# Fitting a minibinder around a target phenylalanine

A phenylalanine sits on a helix of our target, an M949_RS01915 family surface polysaccharide biosynthesis protein from Enterobacteriaceae. A 93-residue minibinder folds against its ring and extends across the neighbouring strands. All structures and outcomes here are computed, with each effect reflecting a model's assessment of the interface rather than a measurement.

Target: MDQLKSVTVVKCKLIIAFTFILSQSIFASSEAFQKVWNDSSVKHILIIDKKLNVKKGDVSLLVKQITGNSNDWTLKDFVRNCDEDIKLDIITDSIEVDKILSDGVGTVLFANKIGCVGGIDPVTVKYFAFKNGVKYSLRGEEHIIVGSDSFGGEKAPGPDFNLKNDKTLLKYMMGKWDSIATTKVN

Starting binder: MAKPGEWTPESVRRAYEIVYGRPITEAELERAMAAYRKLRDEYGAVDKVTPEMLAYLERMRAAGASQEELEKALEGMDPDTLAAIVAEFRRMQ

That phenylalanine is target F161. Each variant makes substitutions in the working design, the best binder so far.

## 1. K48P and M77F

Binder M77, in helix 4, rests against target F161; loop residue K48 has no lasting target contact. What is the verdict on this pair?

Prediction: Favourable; binding goes up, and both substitutions are kept. F77 still meets F161 and P48 stays clear, though binder G76 loses its backbone hydrogen bond to F161. Aromatic packing may help, as may a stiffer loop.

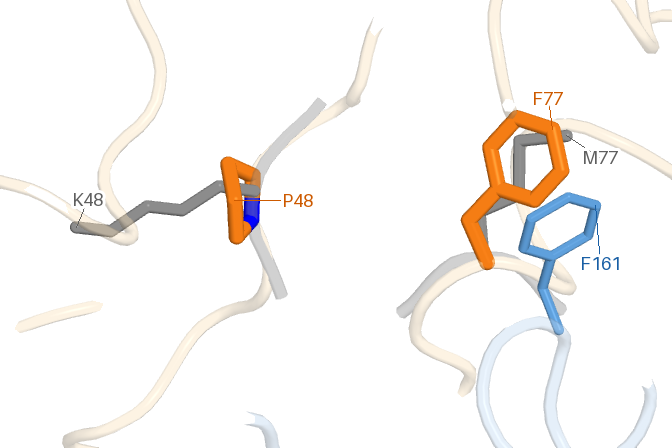
M77F and K48P with target F161, showing old side chains in gray, new ones in orange and target residues in blue. Here and below, any dashes link polar atoms that lie close in one sampled model; the description keeps to bonds found in a majority of the models.

## 2. D47P, M53Q and D80E

Binder loop residue D47 touches target K135, and M53 in helix 3 touches F161. D80, in another binder loop, forms salt bridges with target K126 and R139. What is the consequence for binding?

Prediction: Greatly reduced binding. Those contacts survive, while Q53 adds a hydrogen bond to target N162 and E80 a salt bridge to K135, so the contacts leave the drop unexplained.

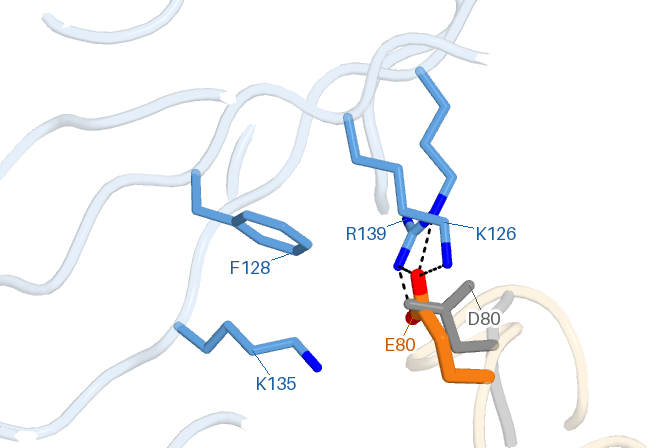
D80E with target K126, F128, K135 and R139.

## 3. G44K and D80Y

Binder loop residue G44 grazes target T74 and K76, while D80 pairs with target K126 and R139. Where does this variant land relative to the working design?

Prediction: Far below it, with no reliable bound arrangement. Losing the negative charge or crowding the glycine's position could be responsible.

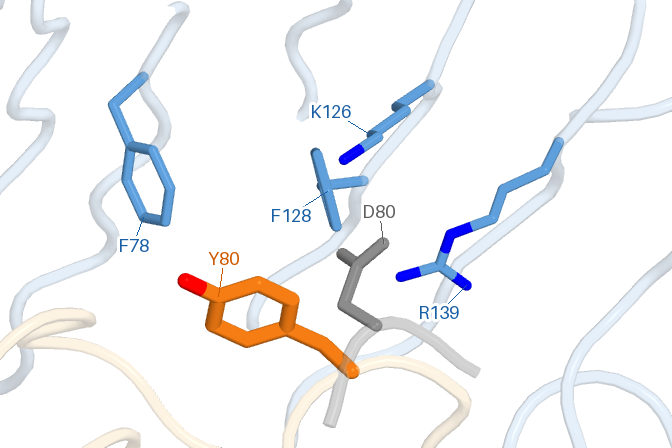
D80Y overlaid on the earlier pose, with target F78, K126, F128 and R139.

## 4. D41E and F77P

Binder D41, in helix 2, makes a backbone hydrogen bond to target K76, and F77 lies against target F161. How does this variant's affinity compare?

Prediction: It falls far short and cannot be placed with confidence. Proline removes the aromatic ring and may distort helix 4, though D41E could contribute.

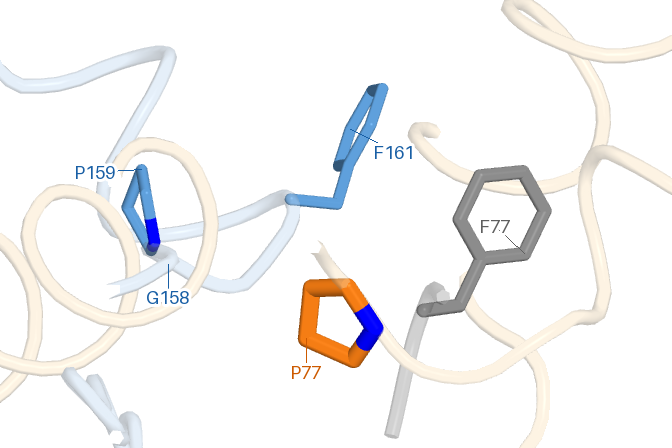
F77P overlaid on the earlier pose, with target G158, P159 and F161.

## 5. E52D and D80V

Binder E52, in helix 3, only brushes target F161; D80 holds its salt bridges. Which way do these substitutions push binding?

Prediction: Sharply downward, leaving the docking uncertain. Valine cannot pair with positive charges, which seems a likelier cause than shortening E52.

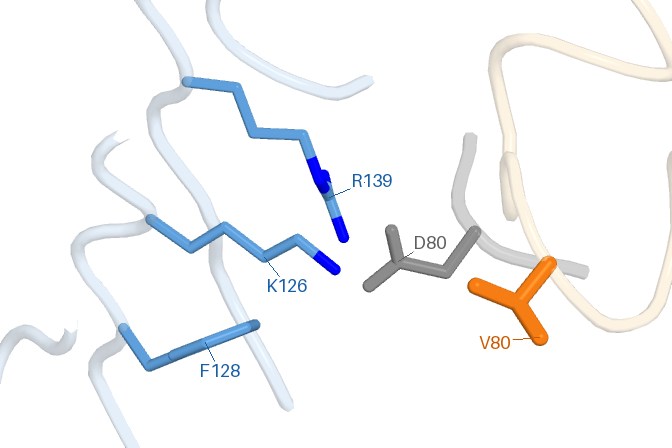
D80V overlaid on the earlier pose, with target K126, F128 and R139.

## 6. E42A and Y43R

Both helix 2 residues lean on target F78. E42 also pairs with target R80, and Y43 bonds backbone to backbone with target K76. What is the verdict?

Prediction: Neutral; binding is about flat, and the working design stands. The F78 packing and that backbone bond persist. R43 gains a salt bridge to target D77, perhaps offsetting the lost R80 pairing and its own closeness to the target's positive K126.

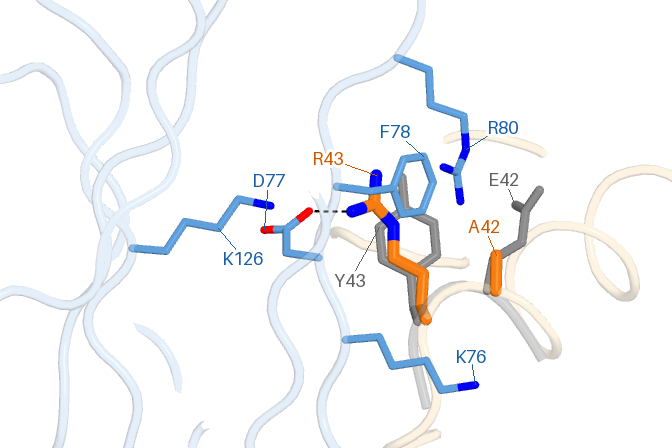
Y43R and E42A with target K76, D77, F78, R80 and K126.

## 7. G76H and D80Q

Binder G76, in helix 4, skims target D160 and F161, while D80 engages target K126 and R139. What happens to binding?

Prediction: It is much reduced, and no dependable pose emerges. Glutamine is polar but uncharged, which may be insufficient here; the histidine's bulk could also interfere.

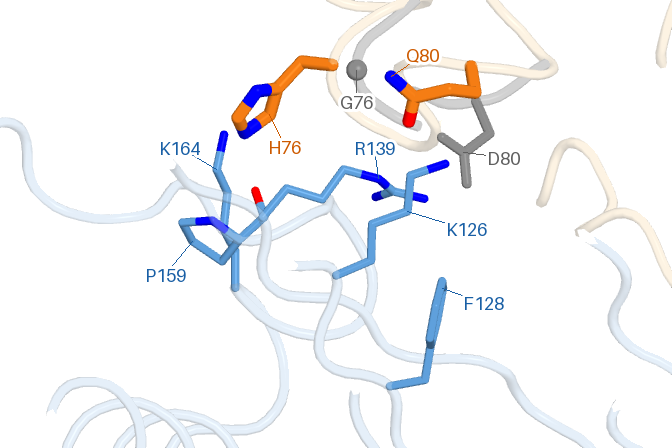
D80Q and G76H overlaid on the earlier pose, with target K126, R139, P159 and K164.

## 8. M53Q, F77W and D80Y

Binder M53 and F77 both contact target F161, and D80 supplies its salt bridges. Where does this variant land?

Prediction: Far below the working design, without a trustworthy pose. Hydrophobic packing and charge pairing change together, so either could underlie the loss.

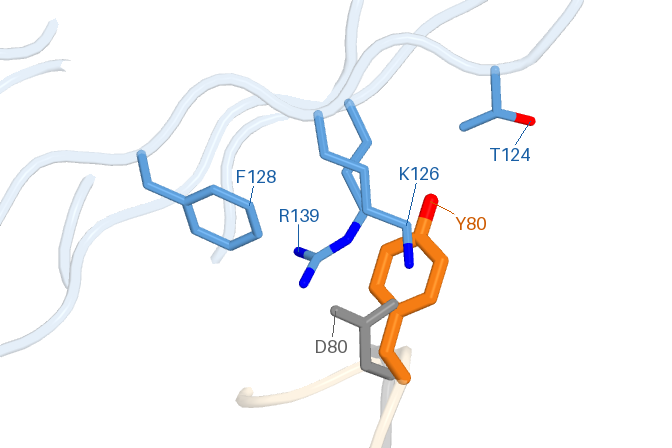
D80Y overlaid on the earlier pose, with target T124, K126, F128 and R139.

## 9. E42V, P79K and D80L

Binder E42 contacts target F78 and R80. Loop residue P79 rests on target R139, one of D80's partners. How does affinity compare with the working design?

Prediction: It falls far short, and the binder's placement is unclear. Removing an acid and adding a lysine probably suits this positive patch poorly.

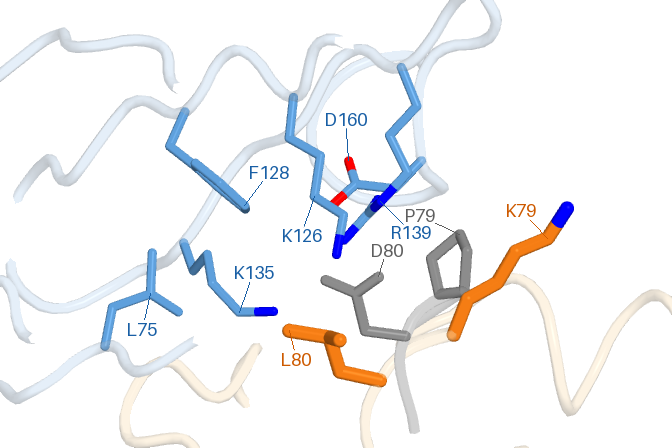
D80L and P79K overlaid on the earlier pose, with target K126, K135, R139 and D160.

## 10. D80N

Asparagine keeps roughly the shape of binder D80 but lacks the charge that pairs with target K126 and R139. Which way does binding move?

Prediction: Steeply downward, with no convincing pose. This lone substitution isolates position 80 and strongly suggests that its negative charge is what matters.

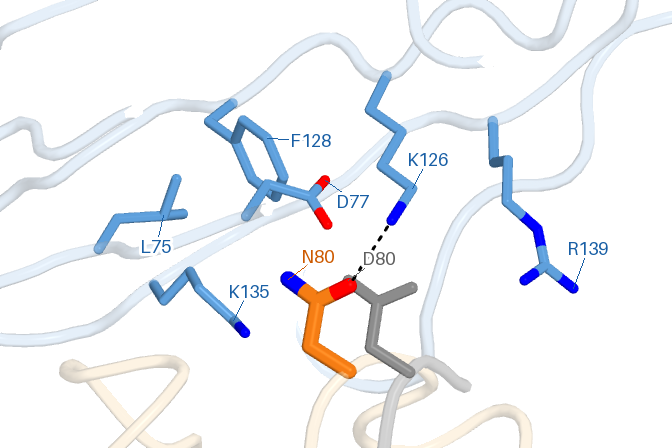
D80N with target D77, K126, K135 and R139.

## 11. Y56H

Binder Y56, in helix 3, sits against target F161. What verdict does histidine earn?

Prediction: Favourable; binding goes up, and Y56H joins the working design. H56 also touches F161. The smaller ring may fit more comfortably, but no new contact explains the gain.

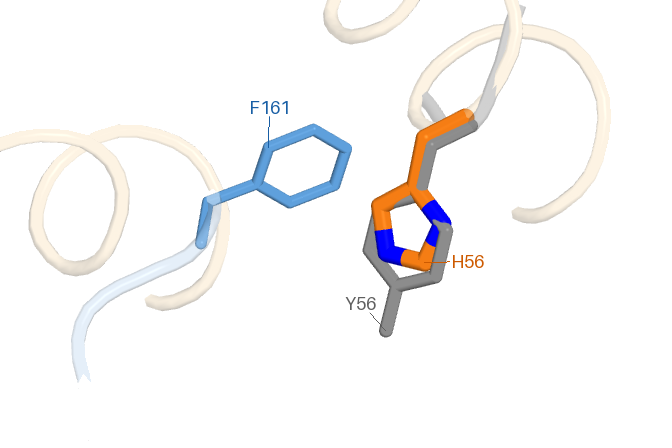
Y56H with target F161.

## 12. A45Q, G76E and L82M

Binder loop residue A45 touches target F130 and makes backbone hydrogen bonds with target T74 and K135. G76 grazes target D160 and F161, while L82 in helix 5 has no regular partner. What is the consequence?

Prediction: Enhanced binding, and all three carry forward. Q45 keeps the backbone bonds and trades F130 packing for a hydrogen bond to target G133's backbone. E76 bonds backbone to backbone with F161 and forms a salt bridge with target K164. M82 stays off the interface. The added polar links plausibly help, though their shares cannot be separated.

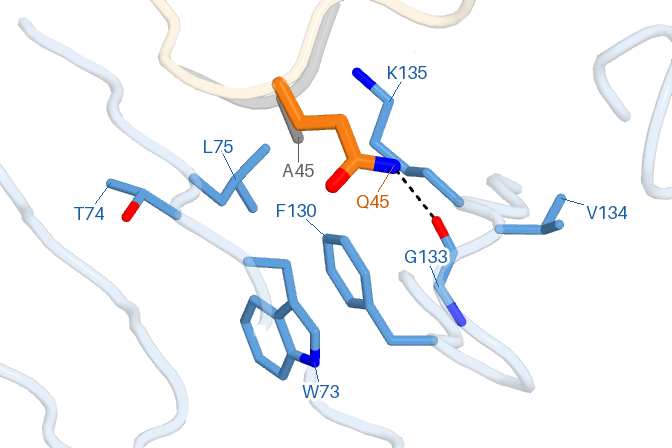
A45Q with target T74, F130, G133 and K135.

## 13. D78Q

Binder loop residue D78 forms a salt bridge with target K135. Where does the glutamine variant land?

Prediction: Below the working design. Q78 finds no stable partner and the binder shifts. Although binder D47 picks up K135, Y43 and Q45 lose their backbone bonds to target K76 and T74. D78 seems to help keep the binder aligned with that strand.

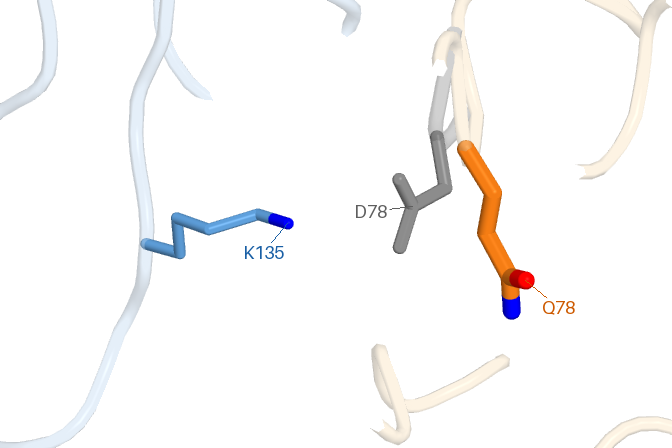
D78Q with target K135.

## 14. D41S and D78Y

Binder D41 makes a backbone hydrogen bond to target K76, and D78 pairs with target K135. How does affinity compare?

Prediction: It falls short of the working design. S41 disengages, and Y78 only brushes target K135 and N162. Binder D47 again takes over K135 while Y43 and Q45 lose their strand pairing, suggesting the missing D78 charge as a common cause.

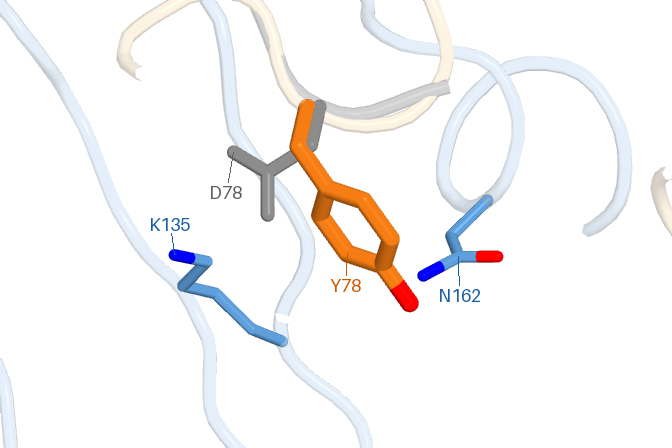
D78Y with target K135 and N162.

## 15. Y16F, Y43Q and M53Q

Binder Y16, in helix 1, is off the interface. Y43 contacts target K76 and F78, and M53 meets target F161. Which way does binding go?

Prediction: Far downward. F16 stays clear and Q53 still meets F161, but Q43 scarcely reaches its partners, and binder D41 and Q45 lose hydrogen bonds. Weaker packing at 43 may loosen this stretch, although the other substitutions could contribute.

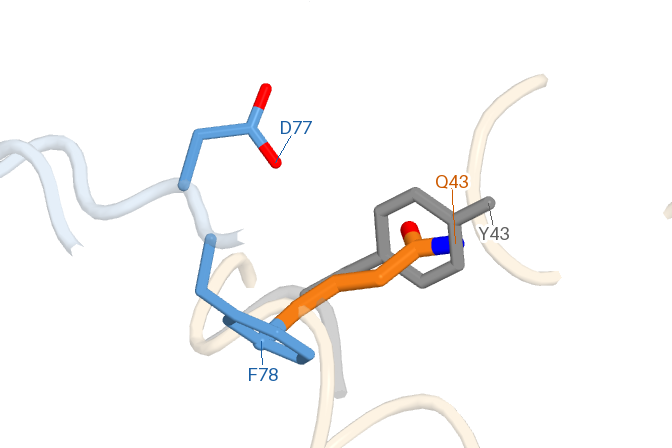
Y43Q with target D77 and F78, the old binder overlaid on the new pose.

## 16. W7Q and D47Q

Binder loop residue W7 has no persistent target contact. D47 touches target K135 and hydrogen-bonds to target N162. What is the verdict?

Prediction: Favourable; binding goes up, and both are adopted. Q47 keeps only the N162 bond, and Q7 remains unengaged. Removing an acid that earlier sat near target D160 may ease repulsion, but the contacts offer no clear explanation.

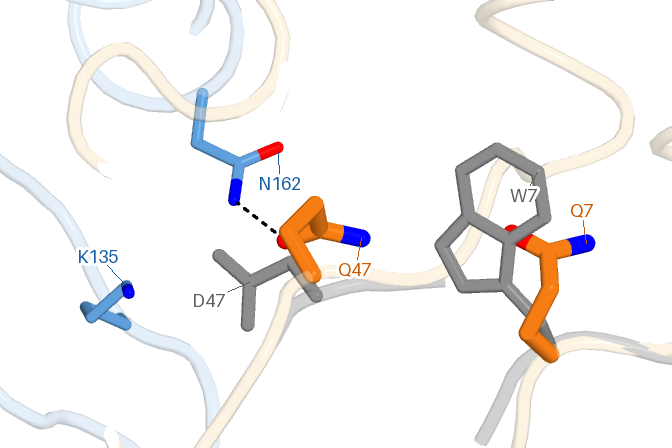
D47Q and W7Q with target K135 and N162.

## 17. P4S, Q45L and D80E

Binder loop residue P4 lacks a steady partner. Q45 bonds to target T74, G133 and K135, and D80 pairs with target K126 and R139. What happens to binding?

Prediction: Essentially unaltered, so the working design stays. S4 grazes G133, while L45 keeps the T74 bond and swaps the others for packing against target F130 and K135. E80 retains the salt bridges, suggesting that either acid can serve.

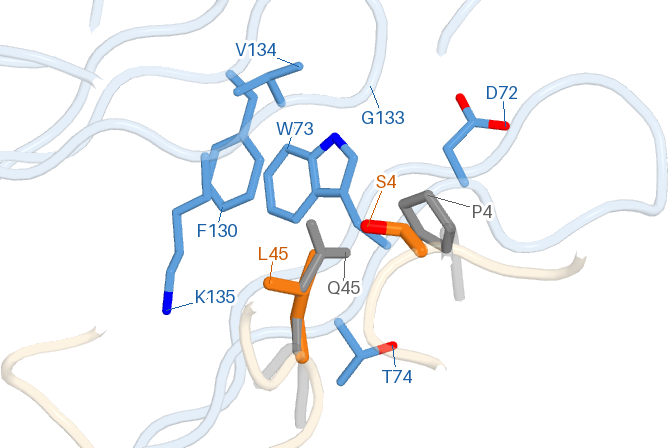
Q45L and P4S with target T74, F130, G133 and K135.

## 18. E42S, Y43V and D80E

Binder E42 and Y43 lie against target F78 and link to target R80 and K76, respectively. D80 holds its usual salt bridges. Where does this variant land?

Prediction: Far below the working design. E80 keeps the bridges, but S42 and V43 leave F78 and merely skim the strand. Since the previous variant tolerates D80E, the shortened helix 2 side chains are the likelier cause.

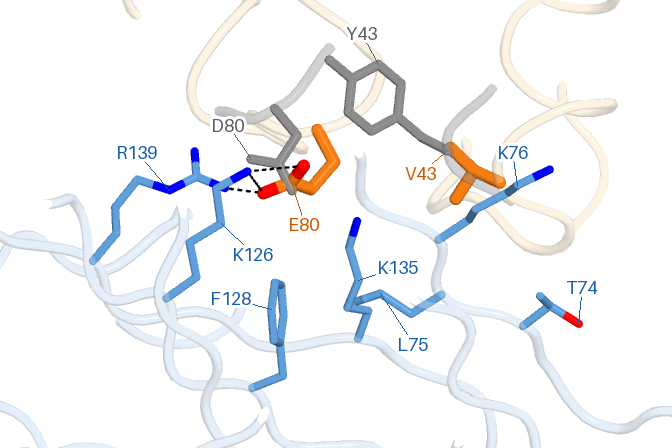
D80E and Y43V with target T74, K76, K126 and R139.

## The resulting design

Variant 16 is the best overall, with predicted binding far better than the starting binder's and a confidently modelled interface. It carries W7Q, A45Q, D47Q, K48P, Y56H, G76E, M77F and L82M.

Final binder: MAKPGEQTPESVRRAYEIVYGRPITEAELERAMAAYRKLRDEYGQVQPVTPEMLAHLERMRAAGASQEELEKALEEFDPDTMAAIVAEFRRMQ

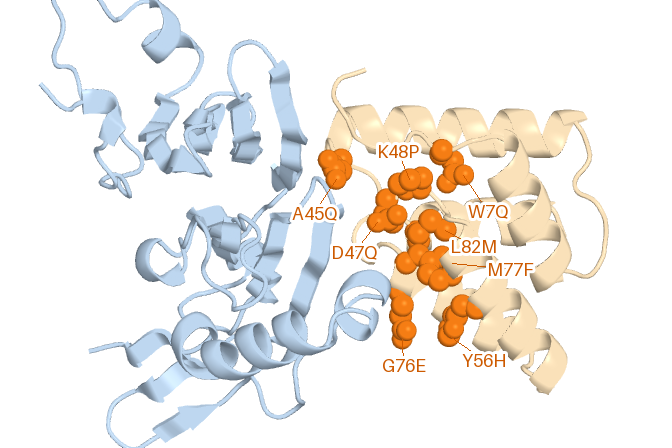
The final complex, with the target in pale blue, the binder in pale orange and side chains that differ from the start as orange spheres.

## What this target wants

The predictions most clearly favour an acid at binder position 80, facing target K126 and R139. They also favour aspartate at binder position 78, paired with target K135.

Around target F161, they favour close packing from binder M53, H56 and F77, with E76 reaching target K164. Of these, only the histidine's benefit is isolated.

Along the target strand containing T74 and K76, they favour backbone hydrogen bonds from binder positions 43 and 45. A long side chain at 43, tyrosine or arginine, maintains contact with target F78, while 45 accepts glutamine or leucine. A neutral hydrogen-bonding residue at binder position 47 appears to suit target N162.

Above all, the predictions argue against removing the charge at binder positions 78 or 80. Proline at 47 or 77, glutamine at 53, and glutamine or valine at 43 also look risky, although each appears only alongside other substitutions.